# Lecture Notes: Reading a Nanobody Interface on Lethal(3)malignant Brain Tumor-like Protein 3

The target is Lethal(3)malignant brain tumor-like protein 3; the sequence used here may be a single domain of it.

Target sequence: MKLEVVDPRVPFLIRVASISEVKGHQVRVSFDGWPDELAVWMDDDSPDIHPVGWCLKTGHPLEPPLSEYHWV

Starting nanobody (the binder): QVKLEESGGGLVQAGGSLRLSCAASGSTGSIPLMGWFRQAPGKEREFVADILTRDDKTYYADSVKGRFTIYRDNYKNTVYLQMNSLKPEDTAVYYCNAADGEPPRSYWGQGTQVTVSS

Co-folded model of the target and the binder:
């Protein structure tokens, strides 16, 4: 499942991410194409987690997933 | 608007070393995050390393850990990638990347070719 998530290191950027694990009310967010040590645990209702298409709808720039460019 | 200028690429034998440099201009202050990506022919662009300006914390792709070192100049928006123990699979165009909040986006350099012969 793809998501659009605020990068905790550089919060002005939104990156493509996936959920790699679920534990209770928390989800492990992995940023597509980035090292696993950058993955973060977040509350499932965090305001920094957005559905696919959120950046397009709101006009916020989306940092593309590195891996998605080569799927097509 | 941030502009990135890379240098230091070239041809090197396996086991050799190169140092890449990336100078940033056009920012009104420190650039929060600078780093390196690479792209081999027919492959997707992949993360190599980056460094946070605030605390100099560094992050590396597993494929380069222990061989590559990223660091920056304290007085300039310039980042370096020291590449040691180079392998043919490190052959790629290396791109400098910067994340800046004014405007809030990533910036990319033109790329510098690194070719590692066996």
């Amino acid at each position: 499942m793809k998501l659009e998530v605020v990068d905790p290191r550089v919060p002005f950027l939104i990156r493509v991410a996936s959920i790699s694990e679920v534990k209770g009310h928390q989800v492990r967010v992995s940023f597509d194409g980035w090292p696993d040590e950058l993955a973060v645990w977040m509350d499932d209702d965090s305001p920094d987690i957005h559905p696919v298409g959120w950046c397009l709808k709101t006009g916020h720039p989306l940092e593309p997933p590195l891996s998605e460019y080569h799927w097509v | 608007q941030v502009k990135l200028e890379e240098s230091g690429g070239g041809l090197v034998q396996a086991g050799g070393s190169l140092r890449l440099s990336c100078a940033a201009s056009g920012s009104t202050g420190s650039i929060p995050l600078m780093g390196w990506f690479r792209q081999a022919p027919g492959k997707e662009r992949e993360f190599v390393a980056d460094i946070l300006t605030r605390d100099d914390k560094t992050y590396y792709a597993d494929s380069v850990k222990g061989r590559f070192t990223i660091y920056r100049d304290n007085y300039k928006n310039t980042v370096y990638l020291q590449m040691n123990s180079l392998k043919p699979e490190d052959t790629a165009v290396y791109y400098c990347n910067a994340a800046d909040g004014e405007p809030p986006r990533s910036y990319w350099g033109q790329g510098t070719q690194v070719t590692v012969s066996s």

Residues are numbered sequentially along each chain. The structures and the changes in binding described here were all computed by a model that scores predicted interfaces; none was measured.

## Round 1: Pro32→Trp and Leu33→Glu

Both substitutions fell in CDR1 of the binder. In the starting design, the first reference, Pro32 rested against the target's Phe12, while its neighbor Leu33 lay against the target's Arg9 and Val10. The first change put a large aromatic side chain in place of a compact one; the second put a negative charge in place of an oily side chain.

The pair was strongly disfavored by the calculation, so the starting design remained the reference. The model gave no interface clear enough to read new contacts from. One plausible cost is the charge at position 33, which sat poorly with the hydrophobic side of Val10, but the two changes came together and neither can be singled out.

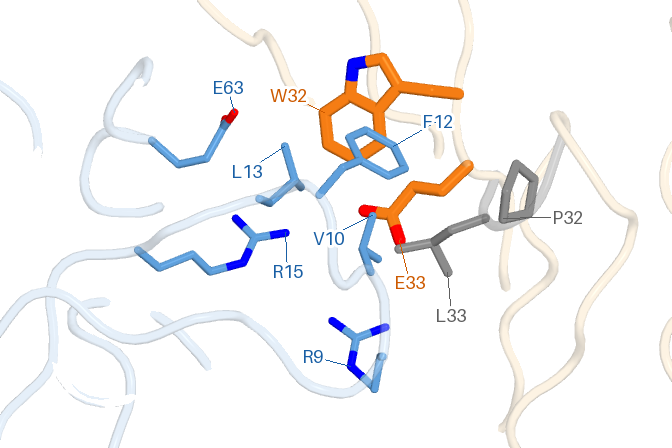
Pro32→Trp and Leu33→Glu in the binder, near target residues Arg9, Val10, Phe12, Leu13, Arg15 and Glu63; old side chains are gray, new ones orange and target residues blue. These views use one predicted model apiece and draw its polar contacts as dashes; only those that persist from model to model count as bonds in the text.

## Round 2: Asp56→Gly

Asp56 sat in CDR2 and made no steady contact with the target. Replacing it with glycine removed both the side chain and its negative charge.

This single substitution was predicted to bind better, and it was carried forward into a new reference. Gly56 touched nothing on the target either. The one contact gained was elsewhere: the binder's Ala99, in CDR3, now reached the target's Val10 as well as Phe12. The contacts do not really explain the gain, which is a useful reminder that a residue can matter to a prediction without touching the partner.

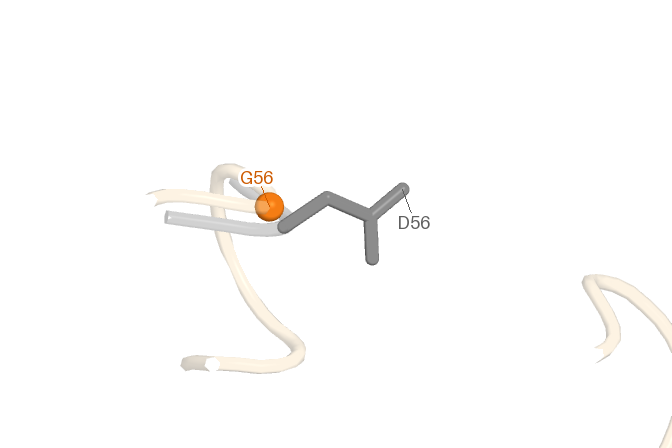
Asp56→Gly in the binder, with no target residue close enough to be drawn.

## Round 3: Ala99→Ile and Gly101→Met

Attention moved to CDR3. In the reference, Ala99 nestled against the target's Val10 and Phe12, and Gly101 made only slight contact with Phe12. Both substitutions introduced larger hydrophobic side chains, a common way to seek more buried surface.

The calculation disfavored the pair by a wide margin, and the reference stood. No reliable binding arrangement was predicted, so the new contacts cannot be described. Added bulk at the small Ala99 position may have been hard to accommodate, though Met101 could equally have contributed.

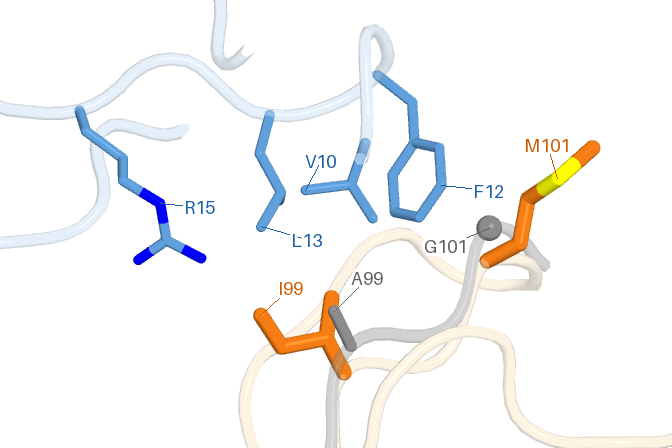
Ala99→Ile and Gly101→Met in the binder, near target residues Val10, Phe12, Leu13 and Arg15.

## Round 4: Asp50→Glu

Asp50, in CDR2, formed a salt bridge with the target's Arg9. Glutamate carries the same negative charge on a side chain one carbon longer, so this round tested length while holding charge constant.

Computed binding went down sharply, and Asp50 stayed in the reference. The model did not settle on a trustworthy interface for the variant. Since the charge was unchanged, the extra length is the likely source of trouble, at least in this version of the binder.

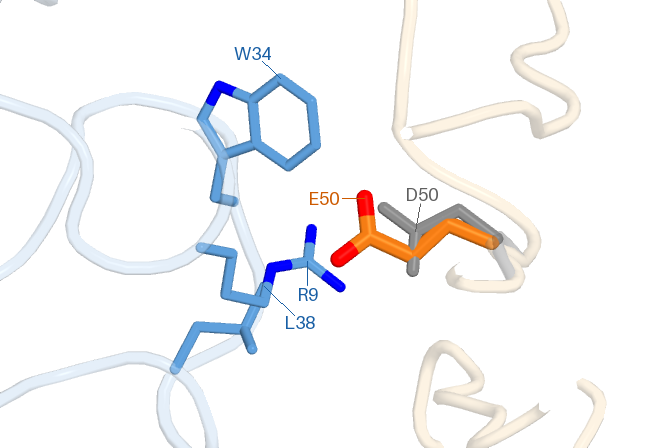
Asp50→Glu in the binder, with the variant laid onto the earlier design's pose, near target residues Arg9, Trp34 and Leu38.

## Round 5: Pro32→Ala and Asn97→Phe

This round paired a CDR1 substitution with one in CDR3. Pro32 lay against the target's Phe12, and Asn97 came only marginally close to the target's Trp34. Alanine trimmed the first side chain; phenylalanine enlarged the second and made it aromatic.

The double variant was predicted to bind much worse and was set aside. Here the model did give contacts to examine. Ala32 kept its place against Phe12, and Phe97 gained a firm contact with Trp34. Other contacts disappeared: the binder's Glu44 with the target's Ser67, Tyr59 with Glu37, and Ala99 with Val10. The binder's Asp62 also came close to the target's Glu37, and repulsion between those two negative charges may be part of the cost. A new aromatic contact did not, by itself, guarantee a better prediction.

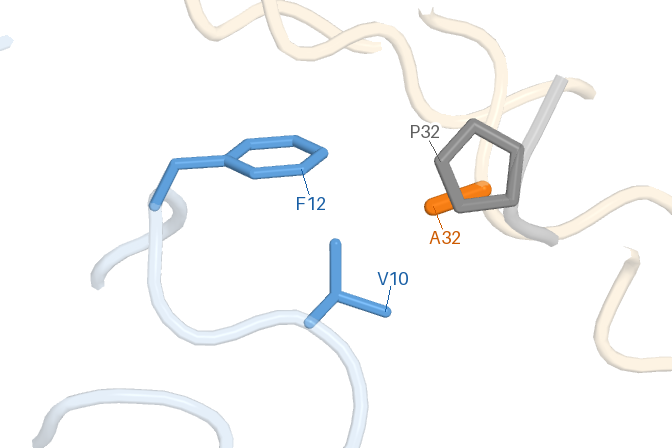
Pro32→Ala in the binder, near target residues Val10 and Phe12.

## Round 6: Tyr59→Trp and Asp100→Glu

In the reference, Tyr59 of CDR2 touched three target residues: Arg9, Glu37 and Leu38. Asp100 of CDR3 only grazed Phe12. Tryptophan kept position 59 aromatic but made it bulkier, while glutamate kept the charge at position 100 and added length.

The pair was expected to hurt binding badly, and the reference was retained. No dependable interface emerged from the model. The larger ring system of tryptophan may not have fitted where tyrosine had touched several residues at once, but the simultaneous change at position 100 leaves this open.

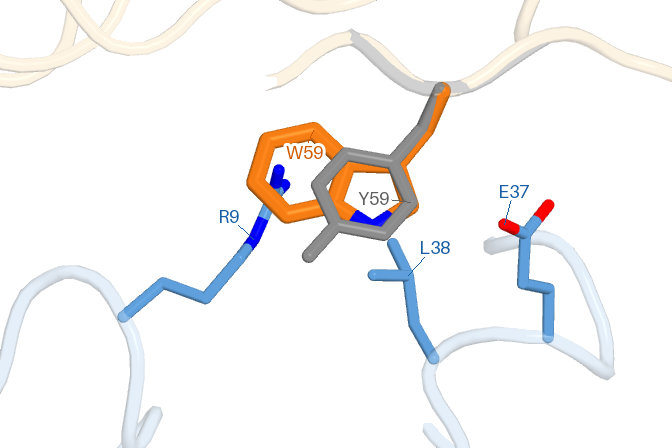
Tyr59→Trp in the binder, with the variant laid onto the earlier design's pose, near target residues Arg9, Glu37 and Leu38.

## Round 7: Asp50→Glu and Gly101→Glu

The Asp50 substitution returned, this time with a partner in CDR3. As before, Asp50 held a salt bridge with the target's Arg9, and Gly101 had only a slight contact with Phe12. Both positions now received glutamate.

Together the two were favored by the calculation, and both were carried forward. Glu50 kept the salt bridge with Arg9 and added a hydrogen bond to the target's Trp34. Glu101 lay against Phe12, and the binder's Gln39 gained a contact with Trp71, while Ala99 lost its contact with Val10. The longer reach of Glu50 plausibly allowed it to engage both Arg9 and Trp34. Yet the same substitution had fared badly alone in round 4, so the gain belongs to the pair; Gly101→Glu was not tested by itself.

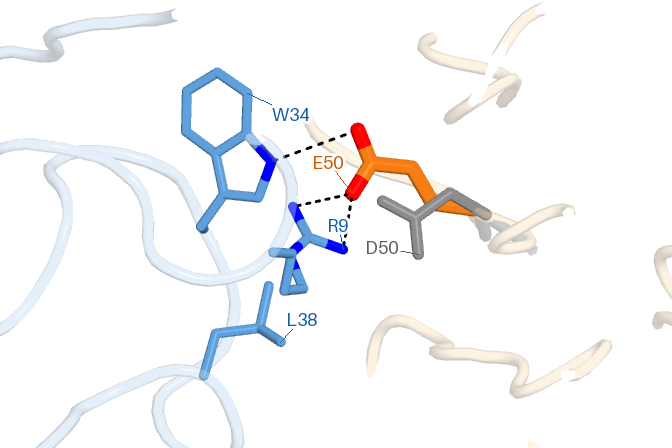
Asp50→Glu in the binder, near target residues Arg9, Trp34 and Leu38.

## Round 8: Pro32→Tyr and Leu52→Tyr

Two tyrosines were introduced, one in CDR1 and one in CDR2. Pro32 had been resting against the target's Phe12, and Leu52 against the target's Arg9. Tyrosine is often useful in antibody interfaces because it combines an aromatic ring with a polar hydroxyl group.

In this setting, computed binding dropped by a large amount, and the reference was kept. The predicted arrangement was too uncertain to yield contacts. Both new side chains were larger than those they replaced, so crowding is a reasonable suspicion, but the round cannot say at which position.

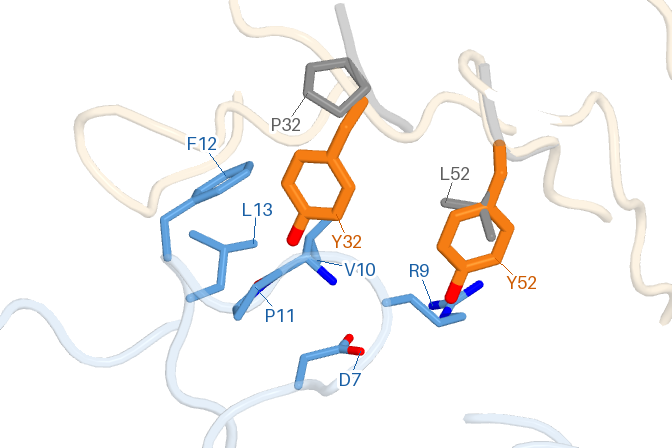
Pro32→Tyr and Leu52→Tyr in the binder, with the variant laid onto the earlier design's pose, near target residues Asp7, Arg9, Val10, Pro11, Phe12 and Leu13.

## Round 9: Ala99→Met and Arg105→Gln

Ala99 was now in contact with Phe12 alone. Arg105, also in CDR3, hovered at the edge of contact with the target's Phe12, Leu13 and Glu63. Methionine brought a long, flexible hydrophobic side chain to position 99; glutamine removed the positive charge at position 105.

The calculation came out heavily against the double variant, and neither substitution was adopted. Once more, no clear interface was available to interpret. Extra size at position 99 may again have been a problem, although the loss of Arg105 cannot be separated from it.

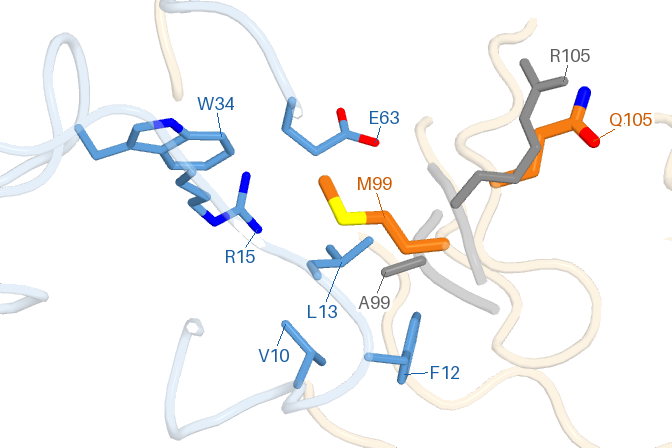
Ala99→Met and Arg105→Gln in the binder, near target residues Val10, Phe12, Leu13, Arg15, Trp34 and Glu63.

## Round 10: Glu50→Phe and Thr58→Arg

Both sites were in CDR2. Glu50 formed the salt bridge with the target's Arg9 and the hydrogen bond to Trp34, and Thr58 made a marginal contact with the target's Glu37. Phenylalanine exchanged charge for an aromatic surface, while arginine placed a positive charge in the neighborhood of an acidic target residue.

The pair was predicted to impair binding severely, so Glu50 and Thr58 remained. Phe50 did find neighbors, lying against Arg9, Trp34 and Leu38, but Arg58 made no steady contact. The binder's Ser106 gained a hydrogen bond to the target's Tyr69. Against this, Leu33 lost Arg9, Gln39 lost its hydrogen bond to the backbone of Tyr69, and Pro41 lost Trp71; Asp62 also came near the like-charged Glu37. A likely reason is that phenylalanine, having no charge, could not replace the salt bridge with Arg9.

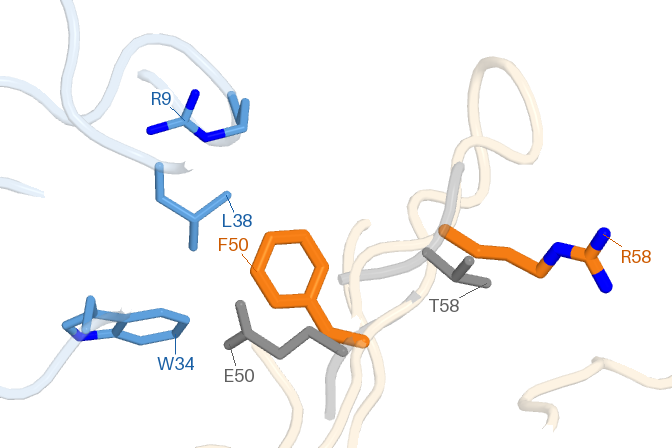
Glu50→Phe and Thr58→Arg in the binder, near target residues Arg9, Trp34 and Leu38.

## Round 11: Leu33→Phe and Pro104→Leu

Leu33 in CDR1 contacted the target's Arg9 and Val10, and Pro104 in CDR3 contacted Phe12. Each was replaced by another hydrophobic residue, so oily character was preserved while shape changed.

The two substitutions were predicted to bind far worse than the reference, which was left unchanged. The model offered no settled picture of the new interface. With hydrophobicity retained at both sites, a poor match of shape is the more natural guess, but the pair does not reveal where.

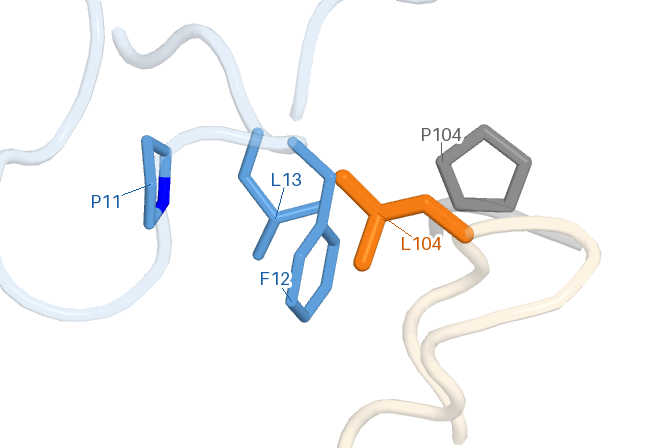
Pro104→Leu in the binder, with the variant laid onto the earlier design's pose, near target residues Pro11, Phe12 and Leu13.

## Round 12: Pro32→Ala and Asp100→Leu

Pro32→Ala came back with a different companion. Pro32 still lay against the target's Phe12, and Asp100 had a glancing contact with the same residue. The new leucine replaced a charge with a hydrophobic side chain close to an aromatic one.

Binding was again computed to fall steeply, and the reference did not move. No contacts could be assigned with confidence. The smaller Ala32 may have offered Phe12 too little surface, though Asp100→Leu is an equally open explanation.

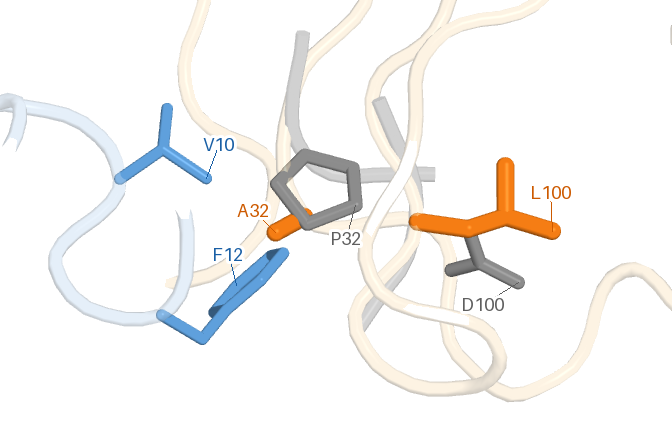
Pro32→Ala and Asp100→Leu in the binder, near target residues Val10 and Phe12.

## Round 13: Pro104→Leu

This round took the Pro104 substitution from round 11 and tested it alone. Pro104 contacted the target's Phe12. Leucine is also hydrophobic, but it lacks proline's rigid ring.

On its own, the substitution was strongly disfavored, and Pro104 was kept. The variant had no well-defined predicted interface. Proline's rigidity may have helped to hold this form of CDR3 in a suitable shape.

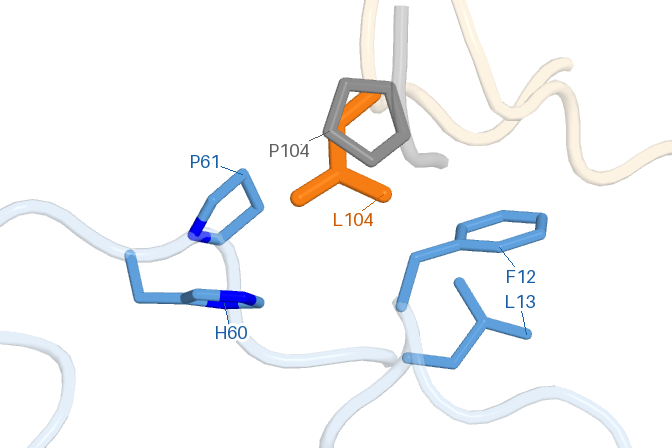
Pro104→Leu in the binder, near target residues Phe12, Leu13, His60 and Pro61.

## Round 14: Asp100→Phe and Pro103→Glu

Both substitutions were in CDR3. Asp100 only skimmed the target's Phe12, and Pro103 had no steady contact. An aromatic residue replaced a charged one, and a charged residue replaced a rigid one.

The combination was predicted to improve binding, and both substitutions entered the reference. The direct contacts hardly changed: Phe100 also made just a slight contact with Phe12, and Glu103 made none that held. They therefore do not explain the improvement, and the pair does not show which member mattered.

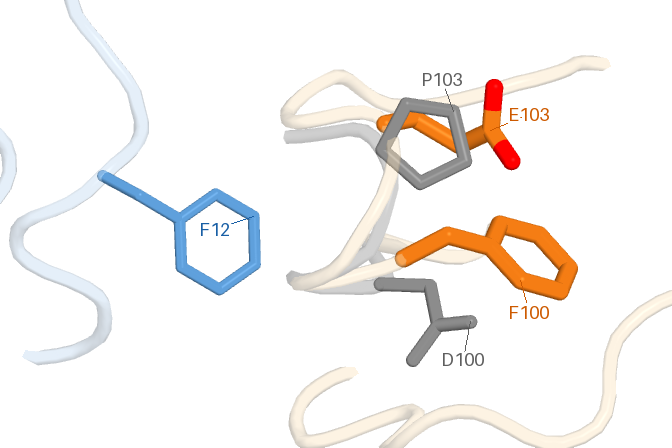
Asp100→Phe and Pro103→Glu in the binder, near target residue Phe12.

## Round 15: Pro104→Leu

The same single substitution was tried in the updated reference, where Pro104 again lay against the target's Phe12. Only the surrounding CDR3 sequence differed from round 13.

This time computed binding was essentially unchanged, and Pro104 was retained. Leu104 took up the same contact with Phe12. The altered neighbors, Phe100 and Glu103, probably made the loop more tolerant of leucine, since they were all that separated the two tests.

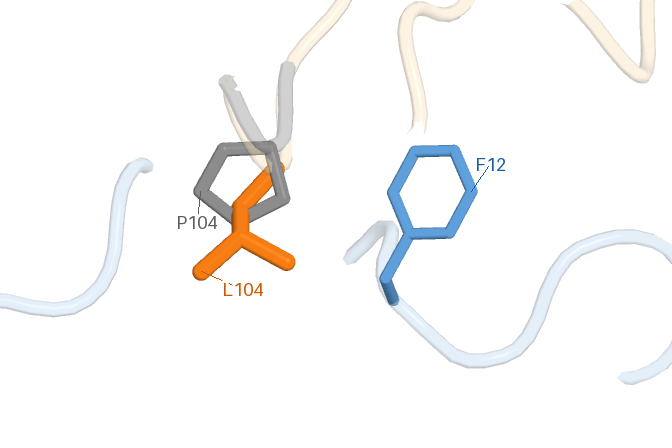
Pro104→Leu in the binder, near target residue Phe12.

## Round 16: Ser106→Ala

Ser106, near the end of CDR3, was linked to the target's Glu63 in two ways: one hydrogen bond from its backbone and another from its side chain. Alanine is similar in size but has no hydroxyl group.

The substitution was predicted to bind much worse, and Ser106 stayed. Ala106 preserved the backbone hydrogen bond but not the side-chain one. Because this was a single change, the missing hydroxyl is a good candidate for the loss.

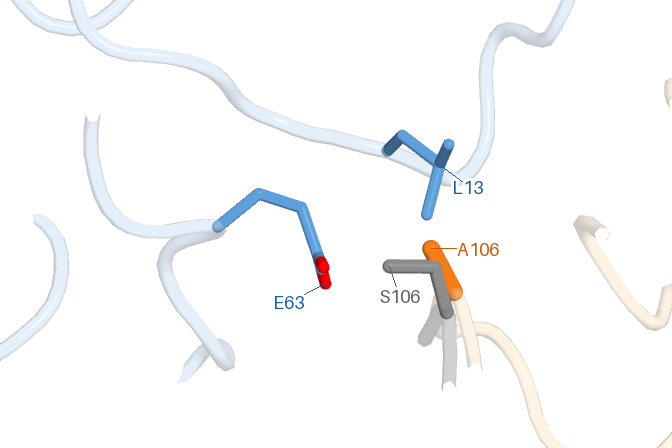
Ser106→Ala in the binder, near target residues Leu13 and Glu63.

## Round 17: Glu102→Gln and Pro104→Leu

Pro104→Leu appeared once more, now beside a neighboring change. Glu102 had no steady contact with the target, while Pro104 rested on Phe12. Glutamine kept roughly the size of glutamate but removed its charge.

The calculation saw little difference from the reference, so neither substitution was carried forward. Gln102 remained without a steady contact, and Leu104 lay against Phe12 as proline had. The binder's Val93 lost its contact with the target's Trp71, without a clear effect on the overall prediction. Position 102 had little direct contact to lose, which may be why neutralizing it mattered so little.

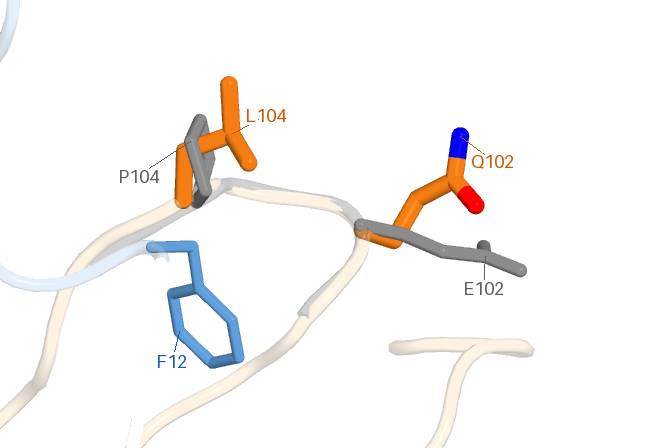
Glu102→Gln and Pro104→Leu in the binder, near target residue Phe12.

## The Best Design

The best design was the reference set in round 14. It differed from the starting nanobody by Asp50→Glu, Asp56→Gly, Asp100→Phe, Gly101→Glu and Pro103→Glu, and it was predicted to bind far better than the start.

Best design: QVKLEESGGGLVQAGGSLRLSCAASGSTGSIPLMGWFRQAPGKEREFVAEILTRDGKTYYADSVKGRFTIYRDNYKNTVYLQMNSLKPEDTAVYYCNAAFEEEPRSYWGQGTQVTVSS

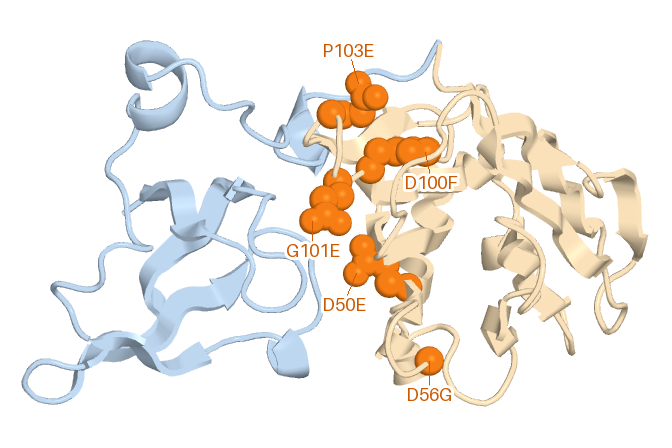
The whole final complex, with the target pale blue, the binder pale orange and the side chains that differ from the start shown as orange spheres.

## What This Target Wants from a Binder

The predictions favor an acidic side chain at binder position 50, facing the target's Arg9. Glutamate was favored there alongside Glu101, where it also reached Trp34, but not when introduced alone into the earlier design. Phenylalanine fared badly, though it was tested with another change. Length and charge both seem to matter, and so does the rest of the binder.

Around the target's Phe12, the predictions favor a snug, mostly compact surface. Pro32 and Ala99 were best left alone: alanine, tyrosine and tryptophan at position 32, and isoleucine and methionine at 99, all appeared in disfavored pairs. Glu101 was acceptable with Glu50. Pro104 was sensitive in one CDR3 sequence and replaceable by leucine in another, so a verdict on a loop residue should be rechecked when its neighbors change.

Next to these, Leu33 supplies a hydrophobic contact to Arg9 and Val10, and Tyr59 spans Arg9, Glu37 and Leu38. The replacements tried at each were disfavored, always in company. At position 106 the evidence is cleaner: the predictions favor serine, whose side chain can hydrogen-bond to Glu63.

The framework contributes too. Phe37 and Phe47 meet Trp34, while Gln39, Pro41 and Val93 meet Trp71; these positions were never varied, so their importance is inferred from contacts alone. Finally, the predictions favor caution with added bulk and with negative charge drifting toward Glu37. They also favor keeping an eye on residues that touch little, since changes at positions 56, 100 and 103 accompanied gains that the contacts do not explain.